# A minibinder for ribosomal protein L14

The target is L14, a protein of the large (50S) ribosomal subunit, from green algae (Chlorophyta). The site spans a largely nonpolar set of strands, a neighbouring helical stretch and the end of the chain, with charged residues around its edge.

Target sequence: MIIDGTRLVVTDNSGAKEVECIKTRGRFASIGDVITCSVKKAIKGKVSQGQVVKAVVVETKKEVQRKDGSVIKFDKNACVLVNQKGLPIGTRVLGFVTHELRARQMMKVLSLAARVF

Starting binder, 75 residues in four helices: SKTAEILIRLGIVLFAHGLDAPRIILEMIEYVLRNGEESLIRAAREVLRKNLKDERLFERHYRIFLRIHRRVMNQ

Predicted starting complex, target first:
């Protein structure tokens, strides 16, 4: 569950490493939702620290309630930065094992969807 | 268009999850081009079921698709 103030790891090569959610649509955001964020950590790349960007949520922390009522958190919140058209700003997604060729194929297929429909 | 937005968001999630997003999204595009945009939900079900043999993976990603679809259609 992503709300205002939630920190997310950026899993692309846009230059941003961490963002903070500043606006969700509705009360919270989940996987597949677009959020507005400010960049909190960045290296050399297409975005700068302090910049306001849009991102697609790709993973959220999962909480598991044990029998005693305690809660364990799993995974990190993660996102991919997108432009105004909703397309990834970076050329690669770094969260899983990916090939450069598959990332290029992905960008071509997403661009095809944007043109055809 | 709303179809494009749904497919782009789904593709980003599938790719981040280490799945064969280029193939899956291309198959959905082909399905929708043949059958019309009203077939998008049917396309997603058929293509995800075909490409995600694990029932848990299919259920997870079909649910993600339905969430994206609902969010985009209610914009």
């Amino acid at each position: 569950m992503i709300i205002d103030g939630t920190r997310l790891v950026v899993t692309d090569n846009s230059g941003a490493k961490e963002v903070e959610c500043i606006k969700t649509r509705g009360r919270f955001a989940s996987i597949g939702d677009v959020i507005t964020c400010s960049v909190k950590k960045a290296i050399k790349g297409k975005v700068s620290q302090g910049q306001v960007v849009k991102a697609v949520v790709v993973e959220t922390k999962k909480e598991v309630q044990r029998k005693d009522g305690s809660v364990i958190k799993f995974d990190k919140n993660a996102c991919v930065l997108v432009n105004q058209k909703g397309l990834p700003i970076g050329t690669r997604v770094l969260g899983f094992v990916t090939h450069e060729l598959r990332a290029r194929q992905m960008m071509k297929v997403l661009s095809l969807a944007a043109r055809v429909f | 268009s709303k179809t494009a937005e749904i497919l782009i968001r789904l593709g980003i999630v599938l790719f981040a999850h280490g799945l064969d997003a280029p193939r899956i999204i291309l198959e959905m595009i082909e399905y929708v081009l043949r059958n019309g945009e009203e077939s998008l939900i049917r396309a997603a079900r058929e293509v995800l079921r075909k490409n995600l043999k694990d029932e848990r993976l299919f259920e997870r990603h079909y649910r993600i698709f339905l969430r994206i679809h609902r969010r985009v259609m209610n914009q």

All structures and binding outcomes here are computed estimates of the interface, and none has been checked by experiment.

At the start, binder helix 1 lies across the target's strands and reaches its last residue, F117. Helix 2 follows the target's helical stretch, helix 3 also touches target F117, and helix 4 meets target R25, D33 and E59. Each step mutates the baseline, meaning the best binder so far, and mutations carry forward only where stated.

## The faces of helices 1 and 4

Step 1. Are F15→I and R67→P together favourable or unfavourable for binding?

Prediction: Strongly unfavourable. In the baseline, binder F15 in helix 1 rests against target V93, R102, A103 and M106, while binder R67 in helix 4 touches target S30 and forms a salt bridge with target D33. The variant cannot be placed reliably on the target. Proline may disrupt helix 4, but the effects of the two mutations cannot be separated.

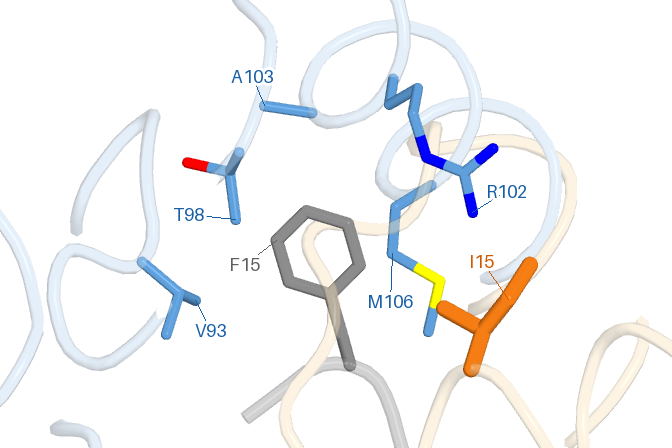
F15→I near target V93, R102 and M106, with the variant overlaid on the earlier pose, the old side chain gray, the new one orange and target residues blue. Here and below, any dashes link polar atoms that lie close in one sampled model; the text goes by what most predictions agree on, which may be fewer bonds.

Step 2. How does Q75→F change affinity for the target?

Prediction: It probably leaves it unchanged. Q75, the binder's last residue, touches and hydrogen-bonds to target R25, whereas phenylalanine finds no lasting partner. This suggests that the terminal hydrogen bond contributes little.

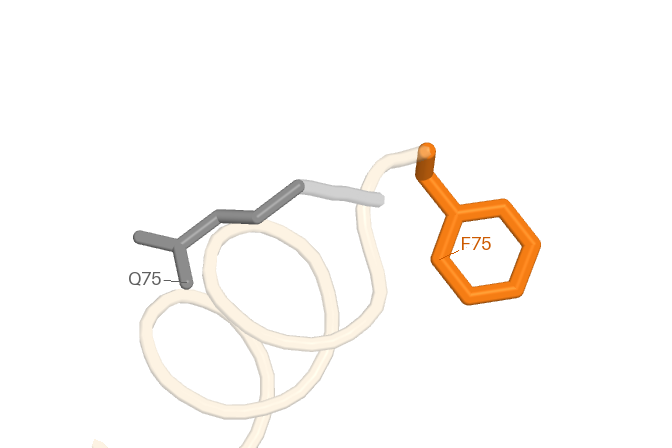
Q75→F, with the old binder overlaid on the new pose and no target residue near enough to draw.

Step 3. Is the combination of A4→L, R9→M and R71→E deleterious to binding?

Prediction: Yes, severely. Binder A4 and R9 in helix 1 originally touch target F117 and V34, respectively. Binder R71 in helix 4 hydrogen-bonds to target R25 and pairs with target D33. No dependable bound arrangement emerges for the variant. Glutamate could repel that aspartate, and leucine could crowd the space that alanine fits.

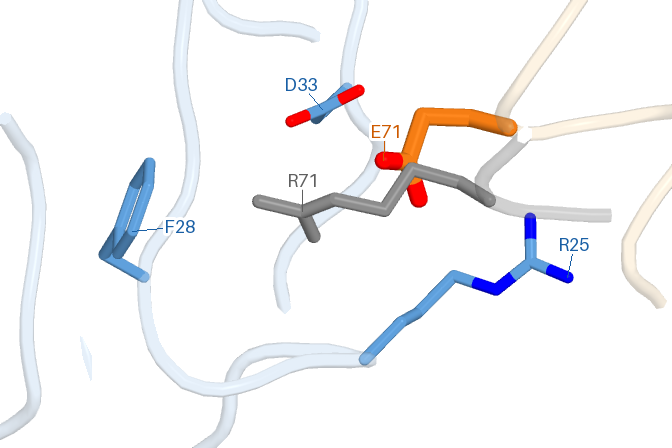
R71→E beside target R25, F28 and D33.

## The target's terminal ring and strands

Step 4. After E37→F, how well does the binder bind?

Prediction: Probably better than before. Both side chains reach from helix 3 to target F117, but an aromatic ring is plausibly a better neighbour for it than a carboxylate. Binder L7 also gains contact with target A113. E37→F joins the baseline.

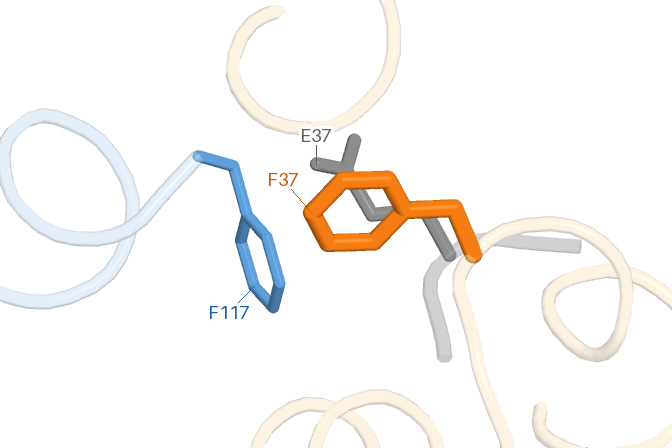
E37→F beside target F117.

Step 5. Are A16→E and E59→N favourable or unfavourable as a pair?

Prediction: Unfavourable. Binder A16 in helix 1 sits against target V58. Glutamate keeps that contact and reaches target T11, V80 and R92, adding hydrogen bonds and a salt bridge. Binder position 59 in helix 4 has no stable target contact in either form. The cost of partly burying a charge among valines may outweigh the new bonds.

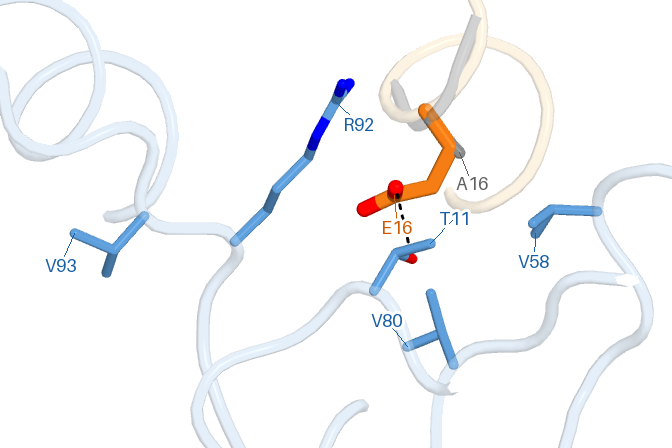
A16→E among target T11, V58, V80, R92 and V93.

Step 6. What does A4→S do to affinity?

Prediction: It probably leaves it unchanged. Alanine lies against target F117, while serine only grazes target A113, A114 and F117. Binder I8 gains contact with target A114, which may compensate. The baseline keeps alanine.

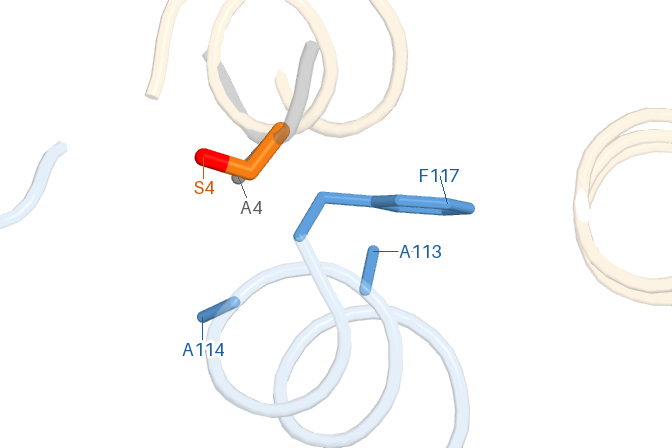
A4→S near target A113, A114 and F117.

Step 7. Are E59→Q and R60→Y together deleterious to binding?

Prediction: No, they look neutral. Binder position 59 still has no regular partner. Binder R60 gives up its salt bridge with target E59, and tyrosine only brushes target I31. Helix 4 also loses some packing against target S30 and D33, so this edge appears to tolerate loosening.

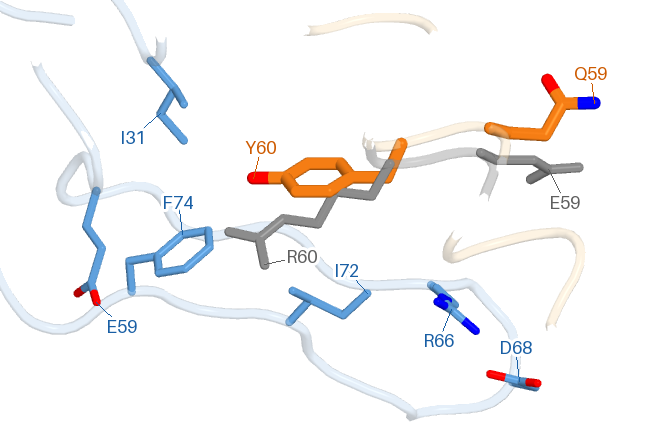
Binder R60→Y and E59→Q, with target residues including I31, E59 and F74.

## Where helices 1 and 2 meet the target

Step 8. With L7→M and A21→R, how well does the binder bind?

Prediction: Probably far less well. Binder L7 in helix 1 contacts target A113 and F117, and binder A21 in helix 2 contacts target M106. Neither replacement holds a contact. The binder shifts, and its I8 leaves target L110. Arginine may be too large for the alanine's place, though methionine could also contribute.

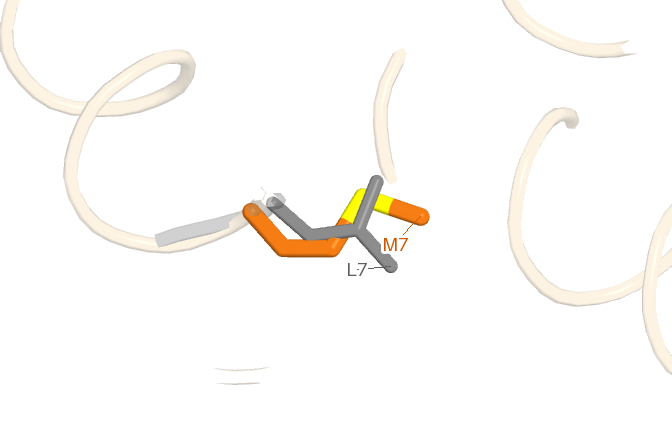
L7→M, with the old binder overlaid on the new pose and no target residue within drawing range.

Step 9. Is T3→V favourable or unfavourable for binding?

Prediction: Neither; it looks neutral. Threonine and valine have similar branched shapes, and both meet target F117 from the start of helix 1. Binder L7 loses contact with target A113 at no evident cost. The baseline stays as it is.

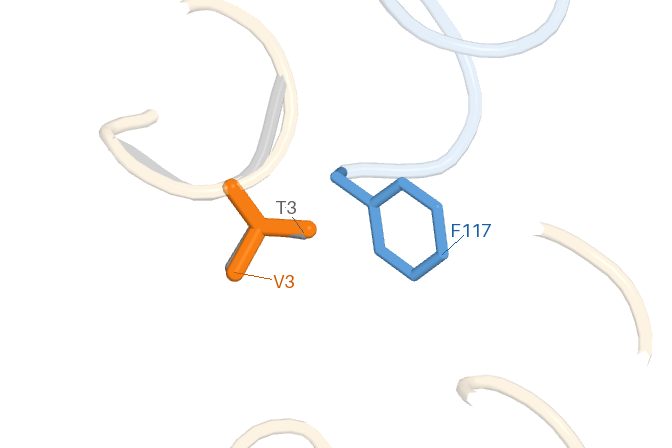
T3→V beside target F117.

Step 10. How does I8→T change affinity?

Prediction: It probably lowers it. Binder I8 in helix 1 spans target L87 and L110, while threonine reaches only the latter. Binder L7 also loses target A113. The smaller, more polar side chain probably fills the space between these leucines less well.

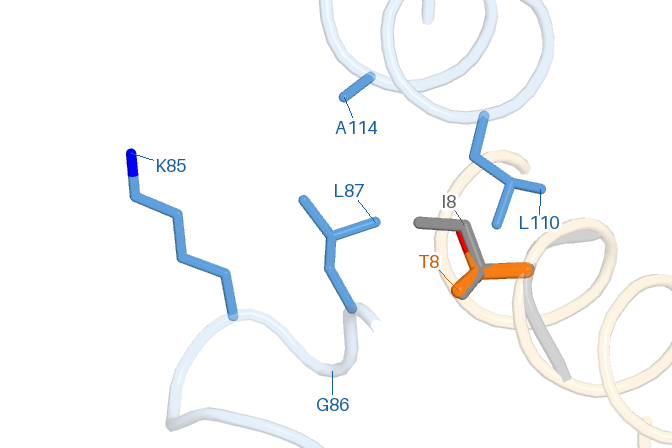
I8→T near target L87, L110 and A114.

Step 11. Is pairing F15→N with L33→Q deleterious to binding?

Prediction: No; it is advantageous. At binder position 15, asparagine keeps target M106 but gives up target V93, R102 and A103. At position 33 in helix 2, glutamine retains target F117 and adds target V116. Binder R9 gains a hydrogen bond to the backbone of target G32. These gains may outweigh the lost packing, but neither mutation can be credited alone. Both enter the baseline.

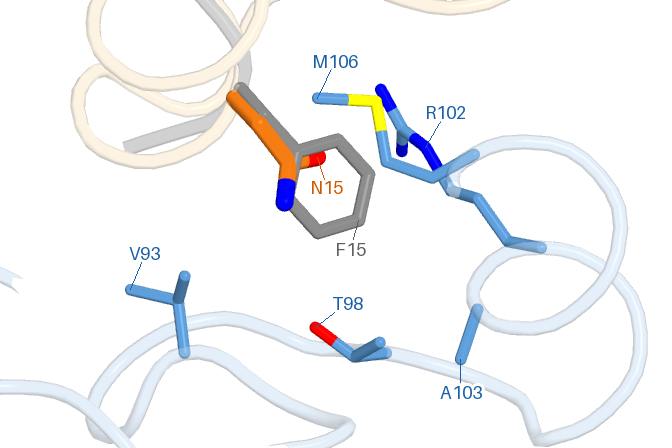
F15→N near target V93, R102, A103 and M106.

Step 12. After R9→Q and I29→V, how well does the binder bind?

Prediction: Probably much less well. Binder R9, although near the like charge of target R25, bonds to target G32 and touches target V34. Binder I29 in helix 2 fits against target L112, A113 and F117. Both replacements merely skim the surface, and binder L7 and I8 lose some packing. Reach may matter at either position.

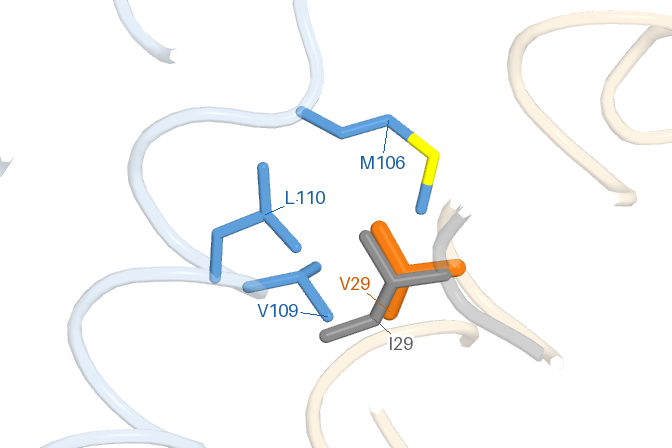
I29→V near target M106, V109 and L110, with the old binder overlaid on the new pose.

Step 13. Are G11→L, L19→D and P22→W together favourable or unfavourable?

Prediction: Strongly unfavourable. In helix 1, leucine firms up glycine's faint contact with target M106. In helix 2, tryptophan keeps proline's contacts with target Q105 and M106 and adds target V109. Binder loop position 19 loses its slight touch on target R102. Meanwhile, binder A4 and L7 both leave target F117, suggesting that added bulk in one place lifts the binder away in another.

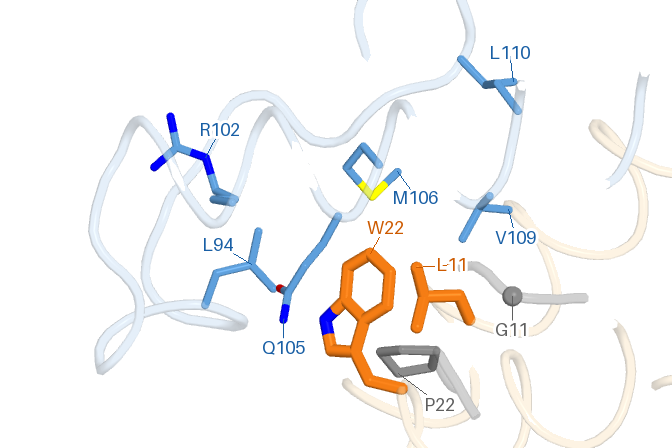
P22→W and G11→L near target Q105, M106, V109 and L110.

## The binder's N-terminus and neighbouring contacts

Step 14. How does A4→S change affinity on the present baseline?

Prediction: It probably lowers it. The binder moves, serine meets target V109 in place of target F117, and binder T3 and L7 lose that ring too. The same mutation looks neutral in step 6, so its effect seems to depend on the rest of the binder, which now carries N15 and Q33.

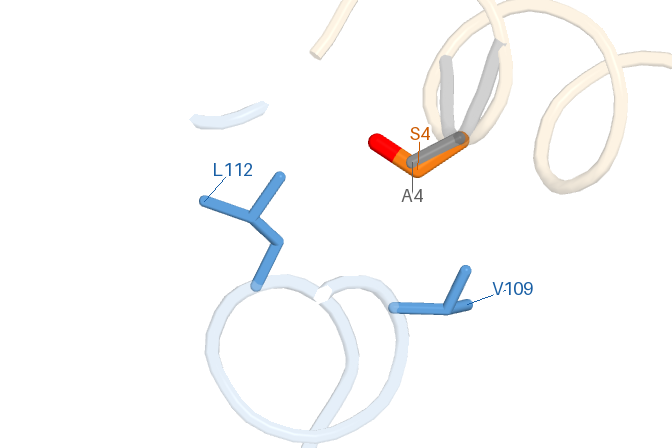
A4→S near target V109 and L112, with the old binder overlaid on the new pose.

Step 15. Is the combination of T3→V, Q33→K and N51→H deleterious to binding?

Prediction: No; it is advantageous. Binder position 3 still touches target F117, position 33 still lies against target V116 and F117, and position 51 in helix 3 has no lasting target contact before or after. The contacts do not explain the gain. All three mutations join the baseline.

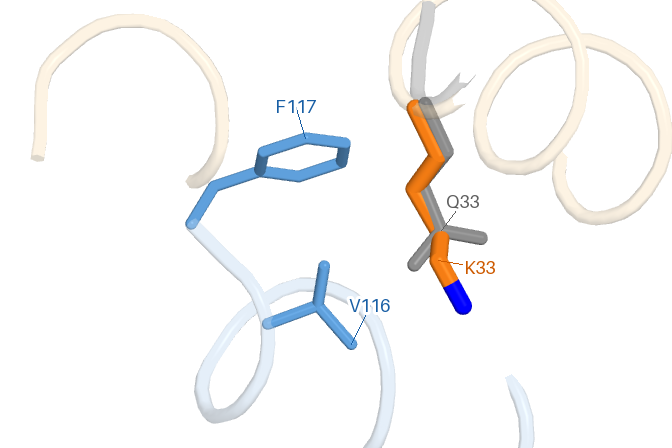
Q33→K beside target V116 and F117.

Step 16. After I8→N, H17→N and K33→R, how well does the binder bind?

Prediction: Probably far less well. Binder position 8 keeps target L110 but loses target L87 and A114. Binder H17 in helix 1 hydrogen-bonds to target E59 and the backbone of target V58, and asparagine makes neither bond. Arginine preserves lysine's contacts with target V116 and F117, so the helix 1 mutations are the likelier causes.

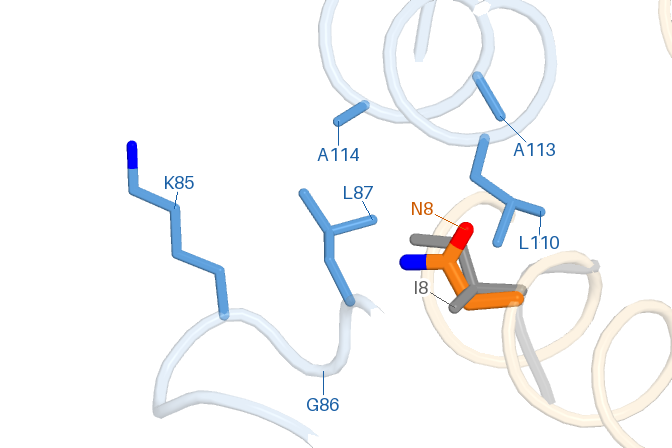
I8→N near target L87, L110, A113 and A114.

Step 17. Are A4→L and L7→V together favourable or unfavourable?

Prediction: Strongly unfavourable. Binder A4 and L7 both rest on target F117, the leucine also reaching target A113. Neither replacement stays in contact, the binder repositions, and its S1 loses a hydrogen bond to the backbone of target F117. Both positions remain nonpolar, which points to shape as the problem.

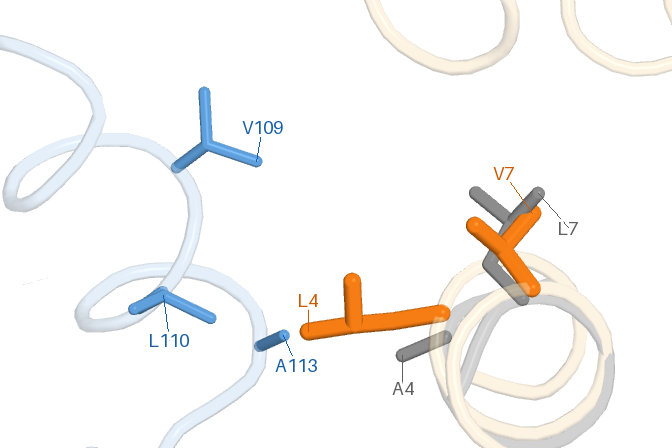
A4→L and L7→V with target V109, L110 and A113, the old binder overlaid on the new pose.

Step 18. How do L7→P, L19→K and L26→D change affinity?

Prediction: They probably lower it. As the binder shifts, its position 7 trades target A113 and F117 for target A103 and M106. Position 26 in helix 2 exchanges packing against target V109 for a salt bridge with target R102, and binder position 19 remains unengaged. Binder S1, V3 and A4 all lose target F117, perhaps because proline distorts helix 1.

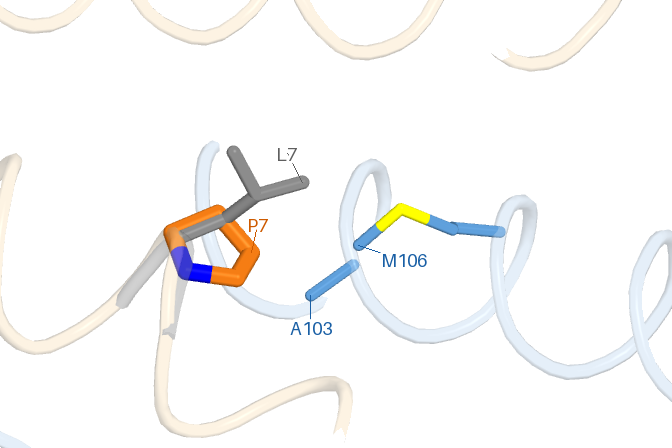
L7→P near target A103 and M106, with the old binder overlaid on the new pose.

Step 19. Are S1→F and K33→E together deleterious to binding?

Prediction: Yes, severely. Binder S1 hydrogen-bonds to the backbone of target F117, and binder K33 lies along target V116 and F117. In the displaced variant, phenylalanine only grazes target A113 and glutamate scarcely reaches target R104. Losing the hydrogen bond, or placing an acid near the target's C-terminus, could unsettle this end.

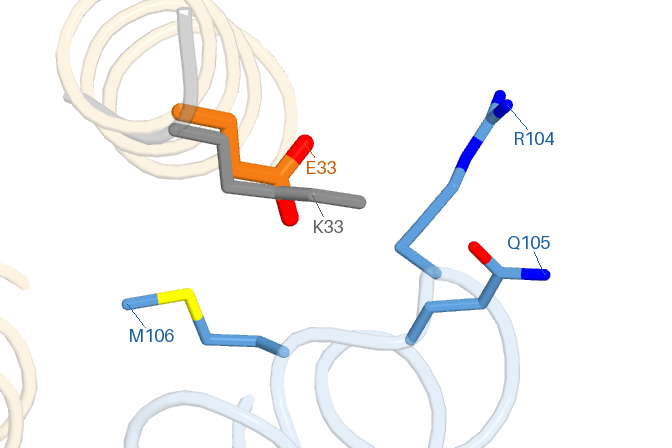
K33→E near target R104, Q105 and M106, with the old binder overlaid on the new pose.

## The whole interface

The best design is the baseline from step 15, carrying T3→V, F15→N, L33→K, E37→F and N51→H relative to the start. It is predicted to bind far better than the starting binder, and its interface is modelled with confidence.

Final sequence: SKVAEILIRLGIVLNAHGLDAPRIILEMIEYVKRNGFESLIRAAREVLRKHLKDERLFERHYRIFLRIHRRVMNQ

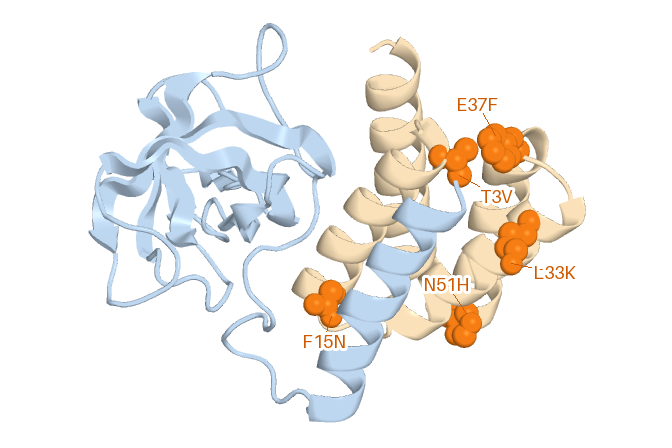
The final complex, with the target pale blue, the binder pale orange and side chains that differ from the start as orange spheres.

The predictions favour a binder that closely surrounds target F117. On the binder, S1 supplies a hydrogen bond, A4 stays small, and V3, L7, I29, V32 and F37 provide nonpolar packing. E37→F is the only mutation shown to improve the prediction alone. Binder position 33 accommodates glutamine or lysine against target V116 and F117.

Along helix 1, the predictions favour isoleucine over smaller polar residues at position 8, between target L87 and L110. The best binder also keeps R9 and H17 for hydrogen bonds and a small A16 against target V58, although these are changed only in combinations. Its position 15 need not be aromatic, and the polar contacts of its R60 and Q75 appear dispensable.

The features to avoid, mostly inferred from grouped mutations, are new prolines within helices, extra bulk at binder positions 1, 4, 11, 21 and 22, and acids at binder positions 16, 33 and 71. Above all, the predictions favour preserving the fit around target F117 and L110 over adding contacts elsewhere.